The site on the toxin HicA posed a mixed chemical problem: leucine, valine and isoleucine side chains lay among charged and polar ones, across helices, loops and a strand. A nanobody had to cover the greasy groups while leaving the charges with partners or access to water.

Target sequence: MPKLRPEKPTEVIRKLRQLGFEGPFGGGRHPVMRRPQTGKKISVPMHKGQDLPIGTLRAILRAVGISIEEWAKL

Starting nanobody: EVQLVESGGGLVQPGRSLTLSCAASGFNIFIADSGWYRQAPGKQRELVAAIHLRETNYADSVKGRFTISRDNAKNSIYLQMNSLRPEDTALYYCAATLRFGKTRTYWGQGTQVTVSS

Structure prediction before any mutation:
């Protein structure tokens, strides 16, 4: 079974784009990815030079509504 | 090759139920914006129900009667149609929109649903 690990911001953005999200918007403090079809926004907290930690990724997956297994296939 | 194959259409009496199925191949259905559309003779194709991840959306005319669902293990979406009315008579299409660089929408061949006494 795949386990969630820290991921590069570029990889997280790529996966969210596959899922129909655009962005990130709003700069470095509160960047969001937005799904234009519904207006849904997902906060993607990012720090320069750092992978997104597991806790942040778990929150993103929860907000998107996707399992770890589904995320790993992206 | 991306394919969508609908099944489950037929002739039914008003008030009865029918389940449509759409099997997807060539991509994972869970990442798509997918759904069901219908076209009655002489009318424009209209959205019936849509599903993306955990979100669903329905045309007002079918709310409370139809339910869209997705089974990721079978790579399929379904439309449960309850309390069918003659006005639901149409050719029903499965559609999926994918966003791998380009946005592409794929359509199935359609399955006929006829609601008549």
């Amino acid at each position: 079974m795949p386990k969630l690990r820290p991921e590069k911001p570029t990889e997280v953005i790529r996966k969210l784009r596959q899922l129909g999200f655009e962005g990130p918007f709003g700069g470095g403090r509160h960047p969001v990815m937005r799904r234009p079809q519904t207006g849904k926004k997902i906060s993607v907290p990012m720090h320069k030079g750092q992978d997104l930690p597991i806790g942040t990724l778990r929150a993103i997956l929860r907000a998107v509504g996707i399992s770890i297994e589904e995320w790993a296939k992206l | 090759e991306v394919q969508l194959v609908e099944s489950g259409g037929g002739l039914v009496q008003p008030g009865r139920s029918l389940t449509l199925s759409c099997a997807a191949s060539g991509f994972n259905i869970f990442i798509a914006d997918s759904g069901w559309y219908r076209q009655a003779p002489g009318k424009q194709r209209e959205l019936v129900a849509a599903i993306h991840l955990r979100e669903t959306n329905y045309a007002d005319s079918v709310k409370g009667r139809f339910t869209i669902s997705r089974d990721n293990a079978k790579n399929s979406i379904y439309l449960q149609m309850n309390s069918l009315r003659p006005e639901d008579t149409a050719l029903y299409y499965c559609a999926a929109t994918l966003r791998f660089g380009k946005t592409r929408t794929y359509w199935g061949q359609g399955t006929q649903v006829t609601v008549s006494s």

All structures and outcomes here were computed, with a prediction model's rating of the interface standing in for an experiment. Each mutant was made from the running best, initially the starting nanobody. Residues belong to the nanobody unless assigned to HicA, the target.

The CDR2 mutations R54Q and E55N together were expected to hurt. R54 had rested against target G65, and E55 had formed a salt bridge with target K40. With both charges replaced by neutral amides, the nanobody could not be placed reliably, and neither mutation could be blamed alone.

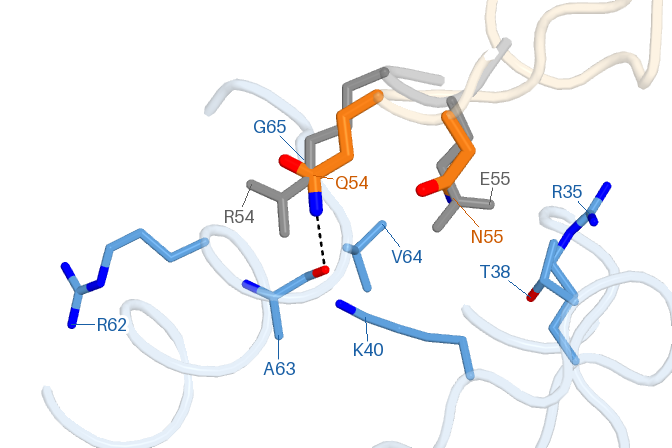
R54Q and E55N near target K40 and G65, with old side chains in gray, new ones in orange and target residues in blue. Only one of the repeated predictions is pictured each time, with dashes for its possible hydrogen bonds; the discussion ignores those that don't recur across predictions.

I31V, in CDR1, left predicted affinity about the same. Isoleucine had touched HicA's L19 and L74, while the shorter valine reached only L19. The L74 contact therefore seemed dispensable here, but the running best kept I31.

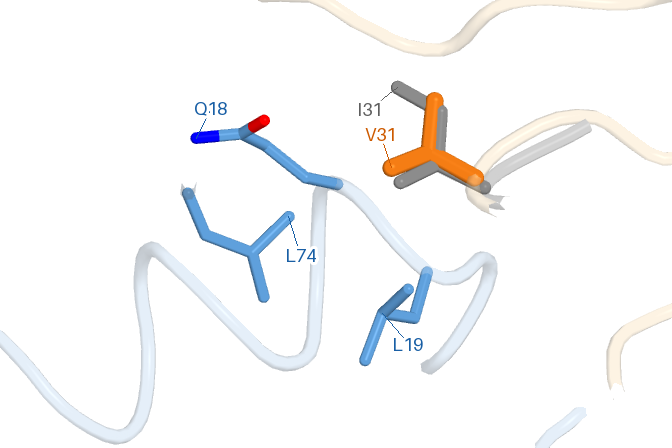
I31V beside target Q18, L19 and L74.

Combining H52F in CDR2 with F100A in CDR3 was predicted to boost binding greatly, and this mutant became the running best. F52 gave up histidine's hydrogen bonds to target R35 and the target L19 backbone but still lay against R35. A100 kept the contact with target Q18 using far less bulk, and R99 gained one with target Q37. A nonpolar ring may have suited the arginine's flat face, or alanine may have let CDR3 settle; the pair could not distinguish these ideas.

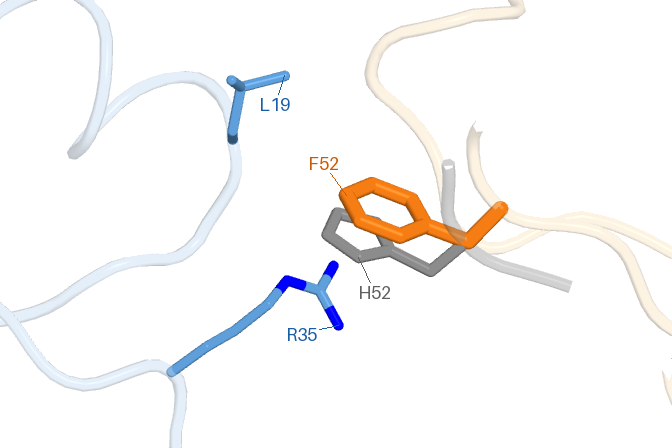
H52F with target L19 and R35.

Predicted affinity fell sharply with I31K and R54Q. In the running best, I31 touched target L19 and R54 now formed a salt bridge with target E70. The mutant had no dependable binding geometry, plausibly because it put a charge beside a leucine while removing one beside a glutamate.

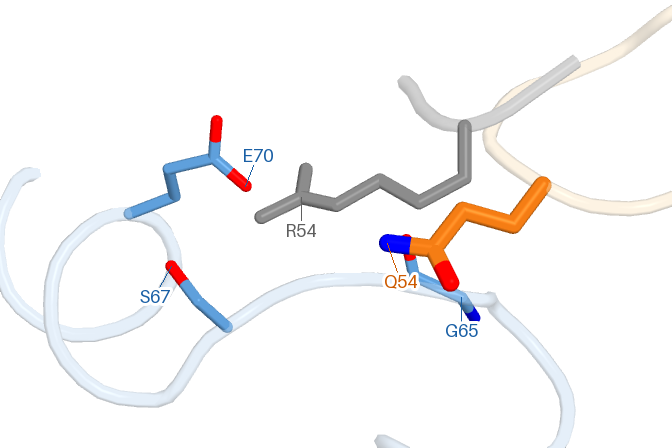
R54Q near target G65, S67 and E70.

A100N was far inferior by the score. Both alanine and asparagine contacted target Q18, so the contacts did not explain the loss. The larger amide may have been awkward to accommodate or costly to strip of water.

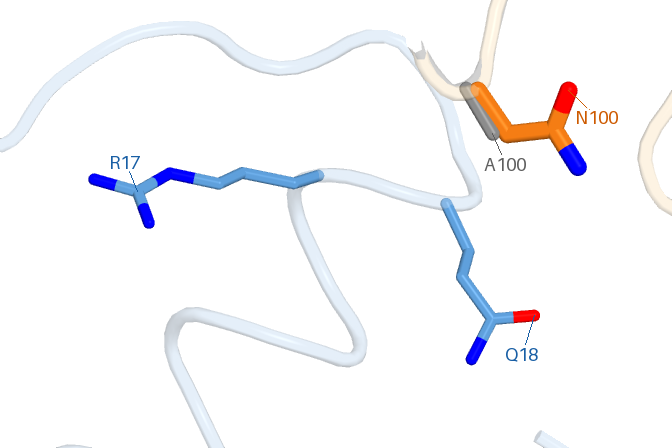
A100N beside target R17 and Q18.

The mutant carrying D33G in CDR1 and F52Y badly underperformed in silico. Both positions had engaged HicA's R35, D33 through a salt bridge and F52 through packing. No trustworthy complex emerged, leaving the lost charge, glycine's flexibility and the added hydroxyl as possible causes.

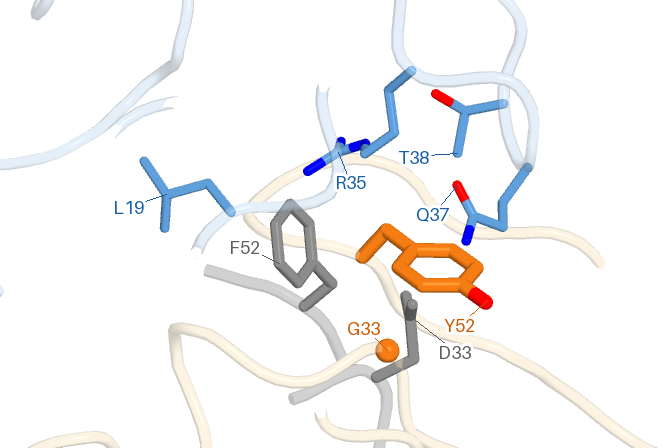
F52Y and D33G around target L19, R35, Q37 and T38.

F30W with R54K was predicted to diminish binding severely. F30, in CDR1, had nestled against target E70, K73 and L74, while R54 paired with that same glutamate. The new contacts were uncertain, but keeping an aromatic ring and a positive charge was evidently insufficient, which suggested that shape mattered at one or both positions.

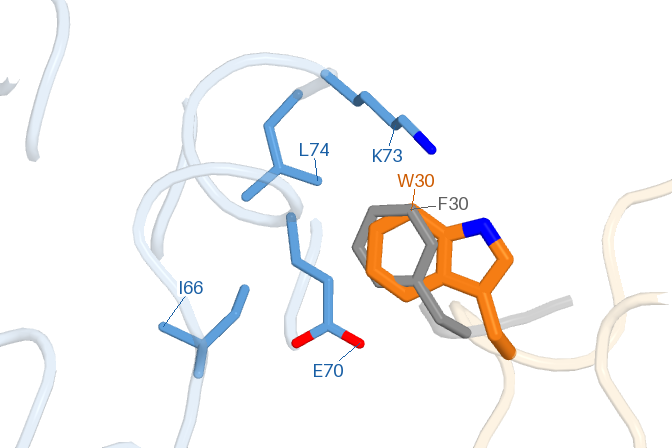
F30W among target I66, E70, K73 and L74.

Together, F52Y and R99T were expected to hurt a great deal. Y52 stayed against target R35 and made hydrogen bonds to it and to the target L19 backbone, as histidine had. T99 kept arginine's contact with target Q37, lost the one with target G20, and removed a positive charge near HicA's R35. Added hydrogen bonds and less repulsion looked attractive, but lost packing or the cost of burying a hydroxyl may have outweighed them.

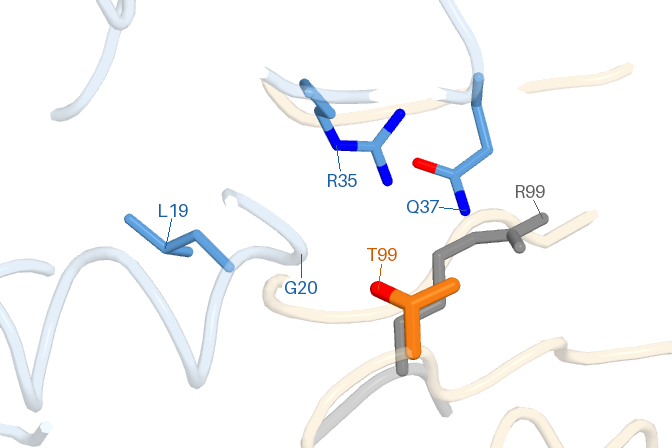
R99T near target L19, G20, R35 and Q37.

With E55Q, predicted affinity rose, and the mutation joined the running best. Glutamate's salt bridge to target K40 disappeared, and glutamine only grazed target T38. These contacts did not account for the gain, although a salt bridge can return less than its charges lose in hydration.

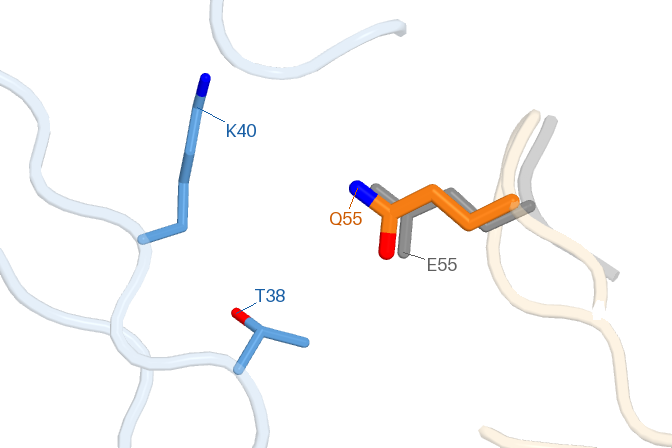
E55Q beside target T38 and K40.

F30Y underperformed by a wide margin in silico. It added only a hydroxyl to the ring lying against HicA's E70, K73 and L74, yet the nanobody's placement became uncertain. The leucine and the carbon stems of the charged residues may have formed a niche with little tolerance for a polar tip.

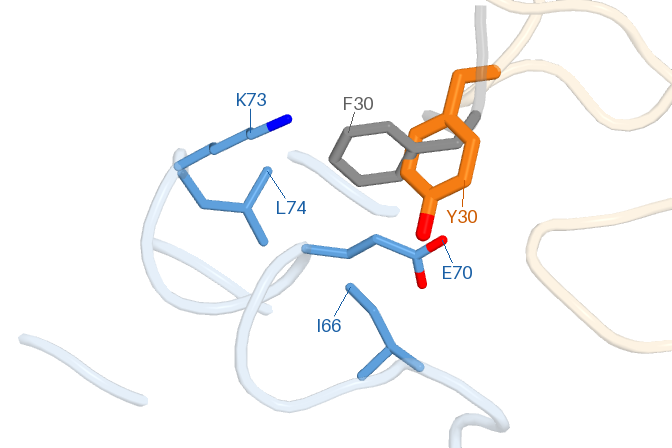
F30Y among target I66, E70, K73 and L74.

R54H was much inferior by the score. Histidine still reached target E70, but with a hydrogen bond in place of the salt bridge. Because this mutation came alone, it argued directly for arginine, whose length and charge probably suited the glutamate better than a short, mostly neutral ring did.

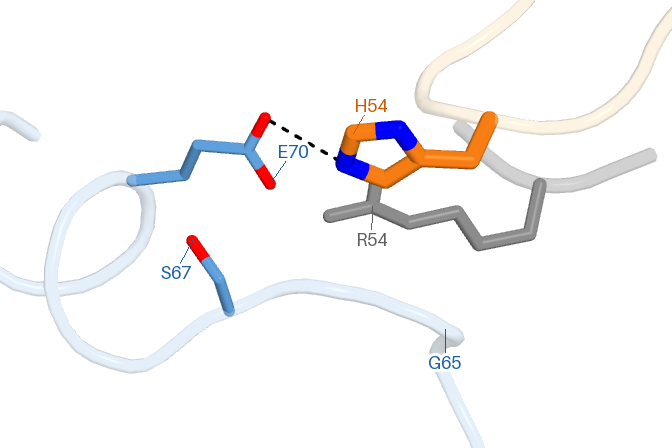
R54H with target G65, S67 and E70.

Pairing L53D with R54L made predicted affinity fall steeply. L53, in CDR2, had covered target V64, G65 and I66, next to the bridge between R54 and target E70. The mutant gave no reliable arrangement. Both mutations looked mismatched, offering a charge to a hydrophobic patch and a hydrocarbon to a charge.

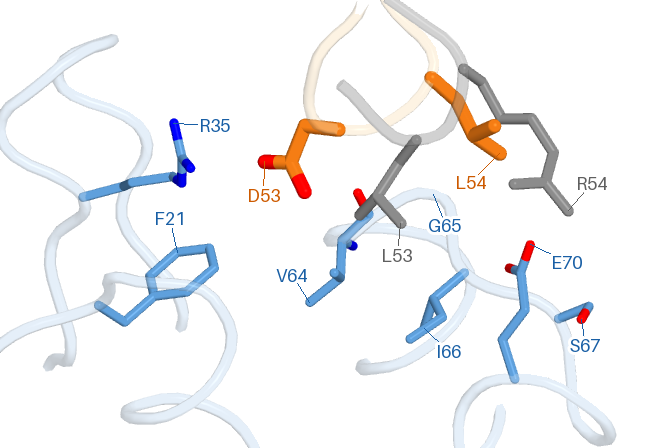
L53D and R54L laid onto the earlier design's pose, near target V64, G65, I66 and E70.

R54Q plus R99S was predicted to diminish binding greatly. Q54 lay against target G65 without the bridge to target E70. S99 made a hydrogen bond to target Q37 but no longer touched target G20. The new bond and the relief of repulsion near HicA's R35 apparently could not repay what was lost.

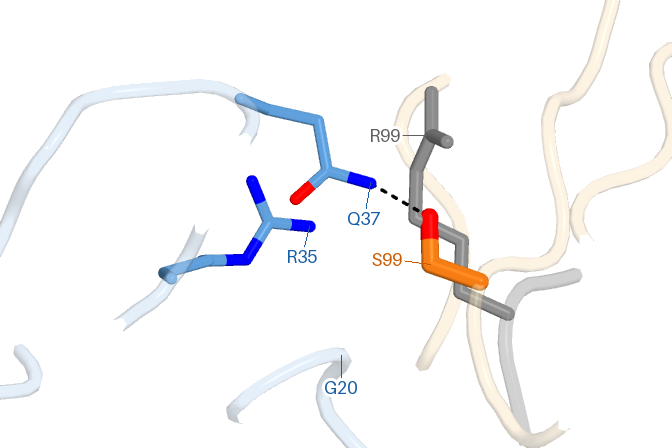
R99S near target G20, R35 and Q37.

In CDR1, I31S and D33E were expected to hurt badly. I31 had supplied nonpolar contact with target L19, and D33 the salt bridge to target R35. The mutant's contacts could not be established. Serine may have been too small and polar, or glutamate too long despite its unchanged charge.

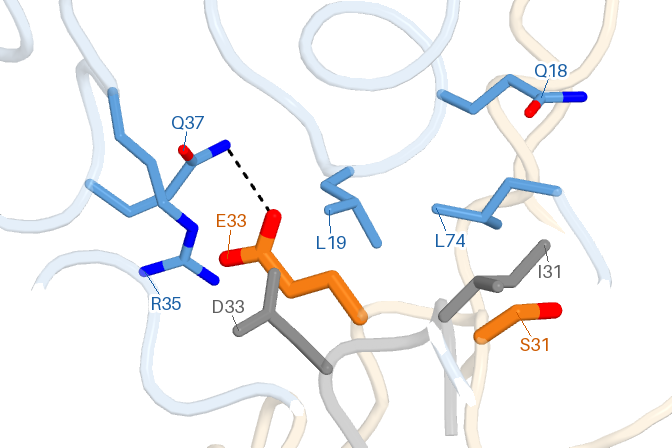
D33E and I31S with target L19, R35 and L74.

The combination of I31F and R99S fell far below the running best by the score. It altered the side chains that had met target L19, G20 and Q37, and no convincing complex resulted. Phenylalanine might have crowded the leucine, but R99S had already appeared in another poor mutant and could also have been responsible.

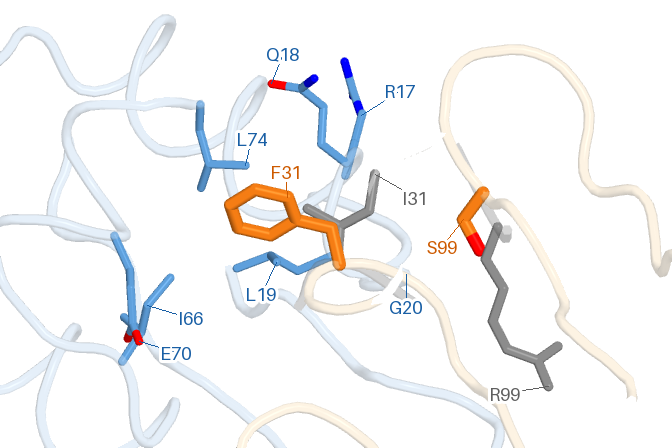
I31F and R99S near target Q18, L19, G20 and L74.

R99D alone sent predicted affinity far down. R99 had sat close to the like charge of target R35, so an acid might have seemed a natural partner, yet the mutant could not be positioned with confidence. As the threonine and serine mutants had hinted, arginine's reach across target G20 and Q37 probably mattered more than the repulsion.

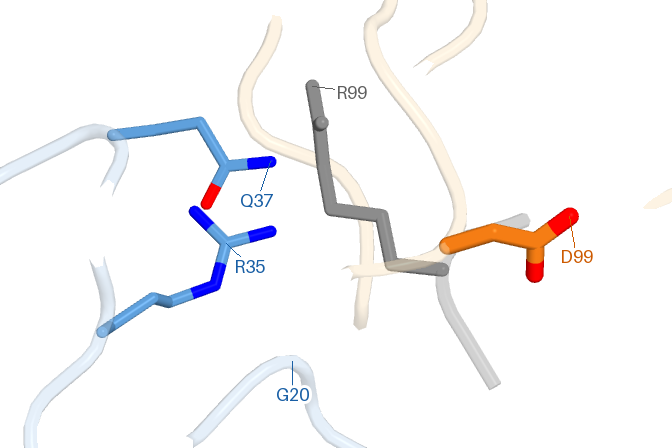
R99D beside target L19, G20, R35 and Q37.

N28Y in CDR1, together with A100S, outperformed the running best in silico, and both were kept. Where asparagine had only brushed target K73, tyrosine packed against it, as aromatic rings often do along a lysine's carbon chain. S100 maintained the contact with target Q18, and F52 gained one with target L19. The added packing offered a plausible explanation, though neither mutation was tested alone.

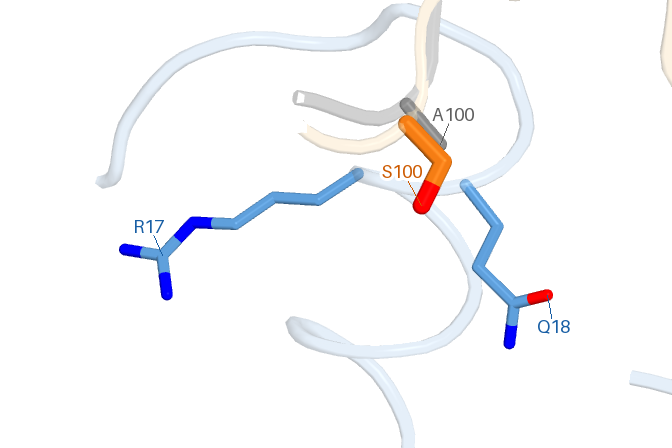
A100S beside target R17 and Q18.

That mutant was the best overall. It carried N28Y, H52F, E55Q and F100S relative to the start, was far superior to it by the score, and had a confidently predicted interface.

Final nanobody: EVQLVESGGGLVQPGRSLTLSCAASGFYIFIADSGWYRQAPGKQRELVAAIFLRQTNYADSVKGRFTISRDNAKNSIYLQMNSLRPEDTALYYCAATLRSGKTRTYWGQGTQVTVSS

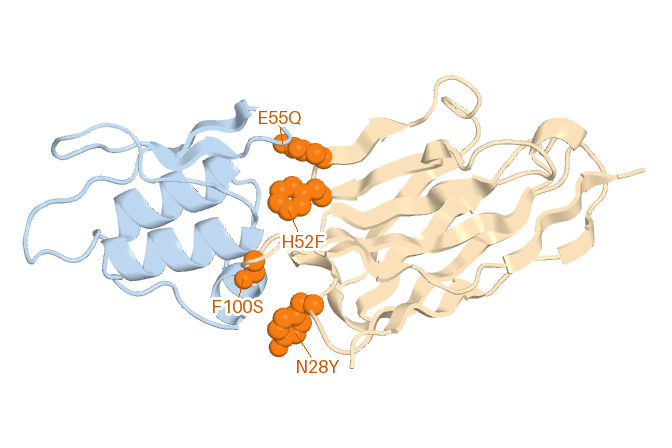
The whole final complex, with HicA in pale blue, the nanobody in pale orange and side chains that differ from the start as orange spheres.

Against HicA, the predictions favored nonpolar packing flanked by well-matched charges. The packing came from phenylalanine at 30 against target E70, K73 and L74, isoleucine or valine at 31 on target L19, phenylalanine at 52 on target L19 and R35, and leucine at 53 over target V64 to I66. Among the charges, D33 paired with target R35 and R54 with target E70, which also received a salt bridge from framework R70 and a hydrogen bond from framework N72. Elsewhere, the preferred design had an aromatic ring at 28, neutral glutamine at 55, a long arginine at 99 and a small residue at 100.

Single mutations argued most clearly against a ring hydroxyl at 30, histidine at 54, aspartate at 99 and asparagine at 100. Paired mutations cautioned, less directly, against polar side chains at 31 and 53, tyrosine at 52 and replacing D33. An extra hydrogen bond or a seemingly better charge match did not by itself ensure higher predicted affinity.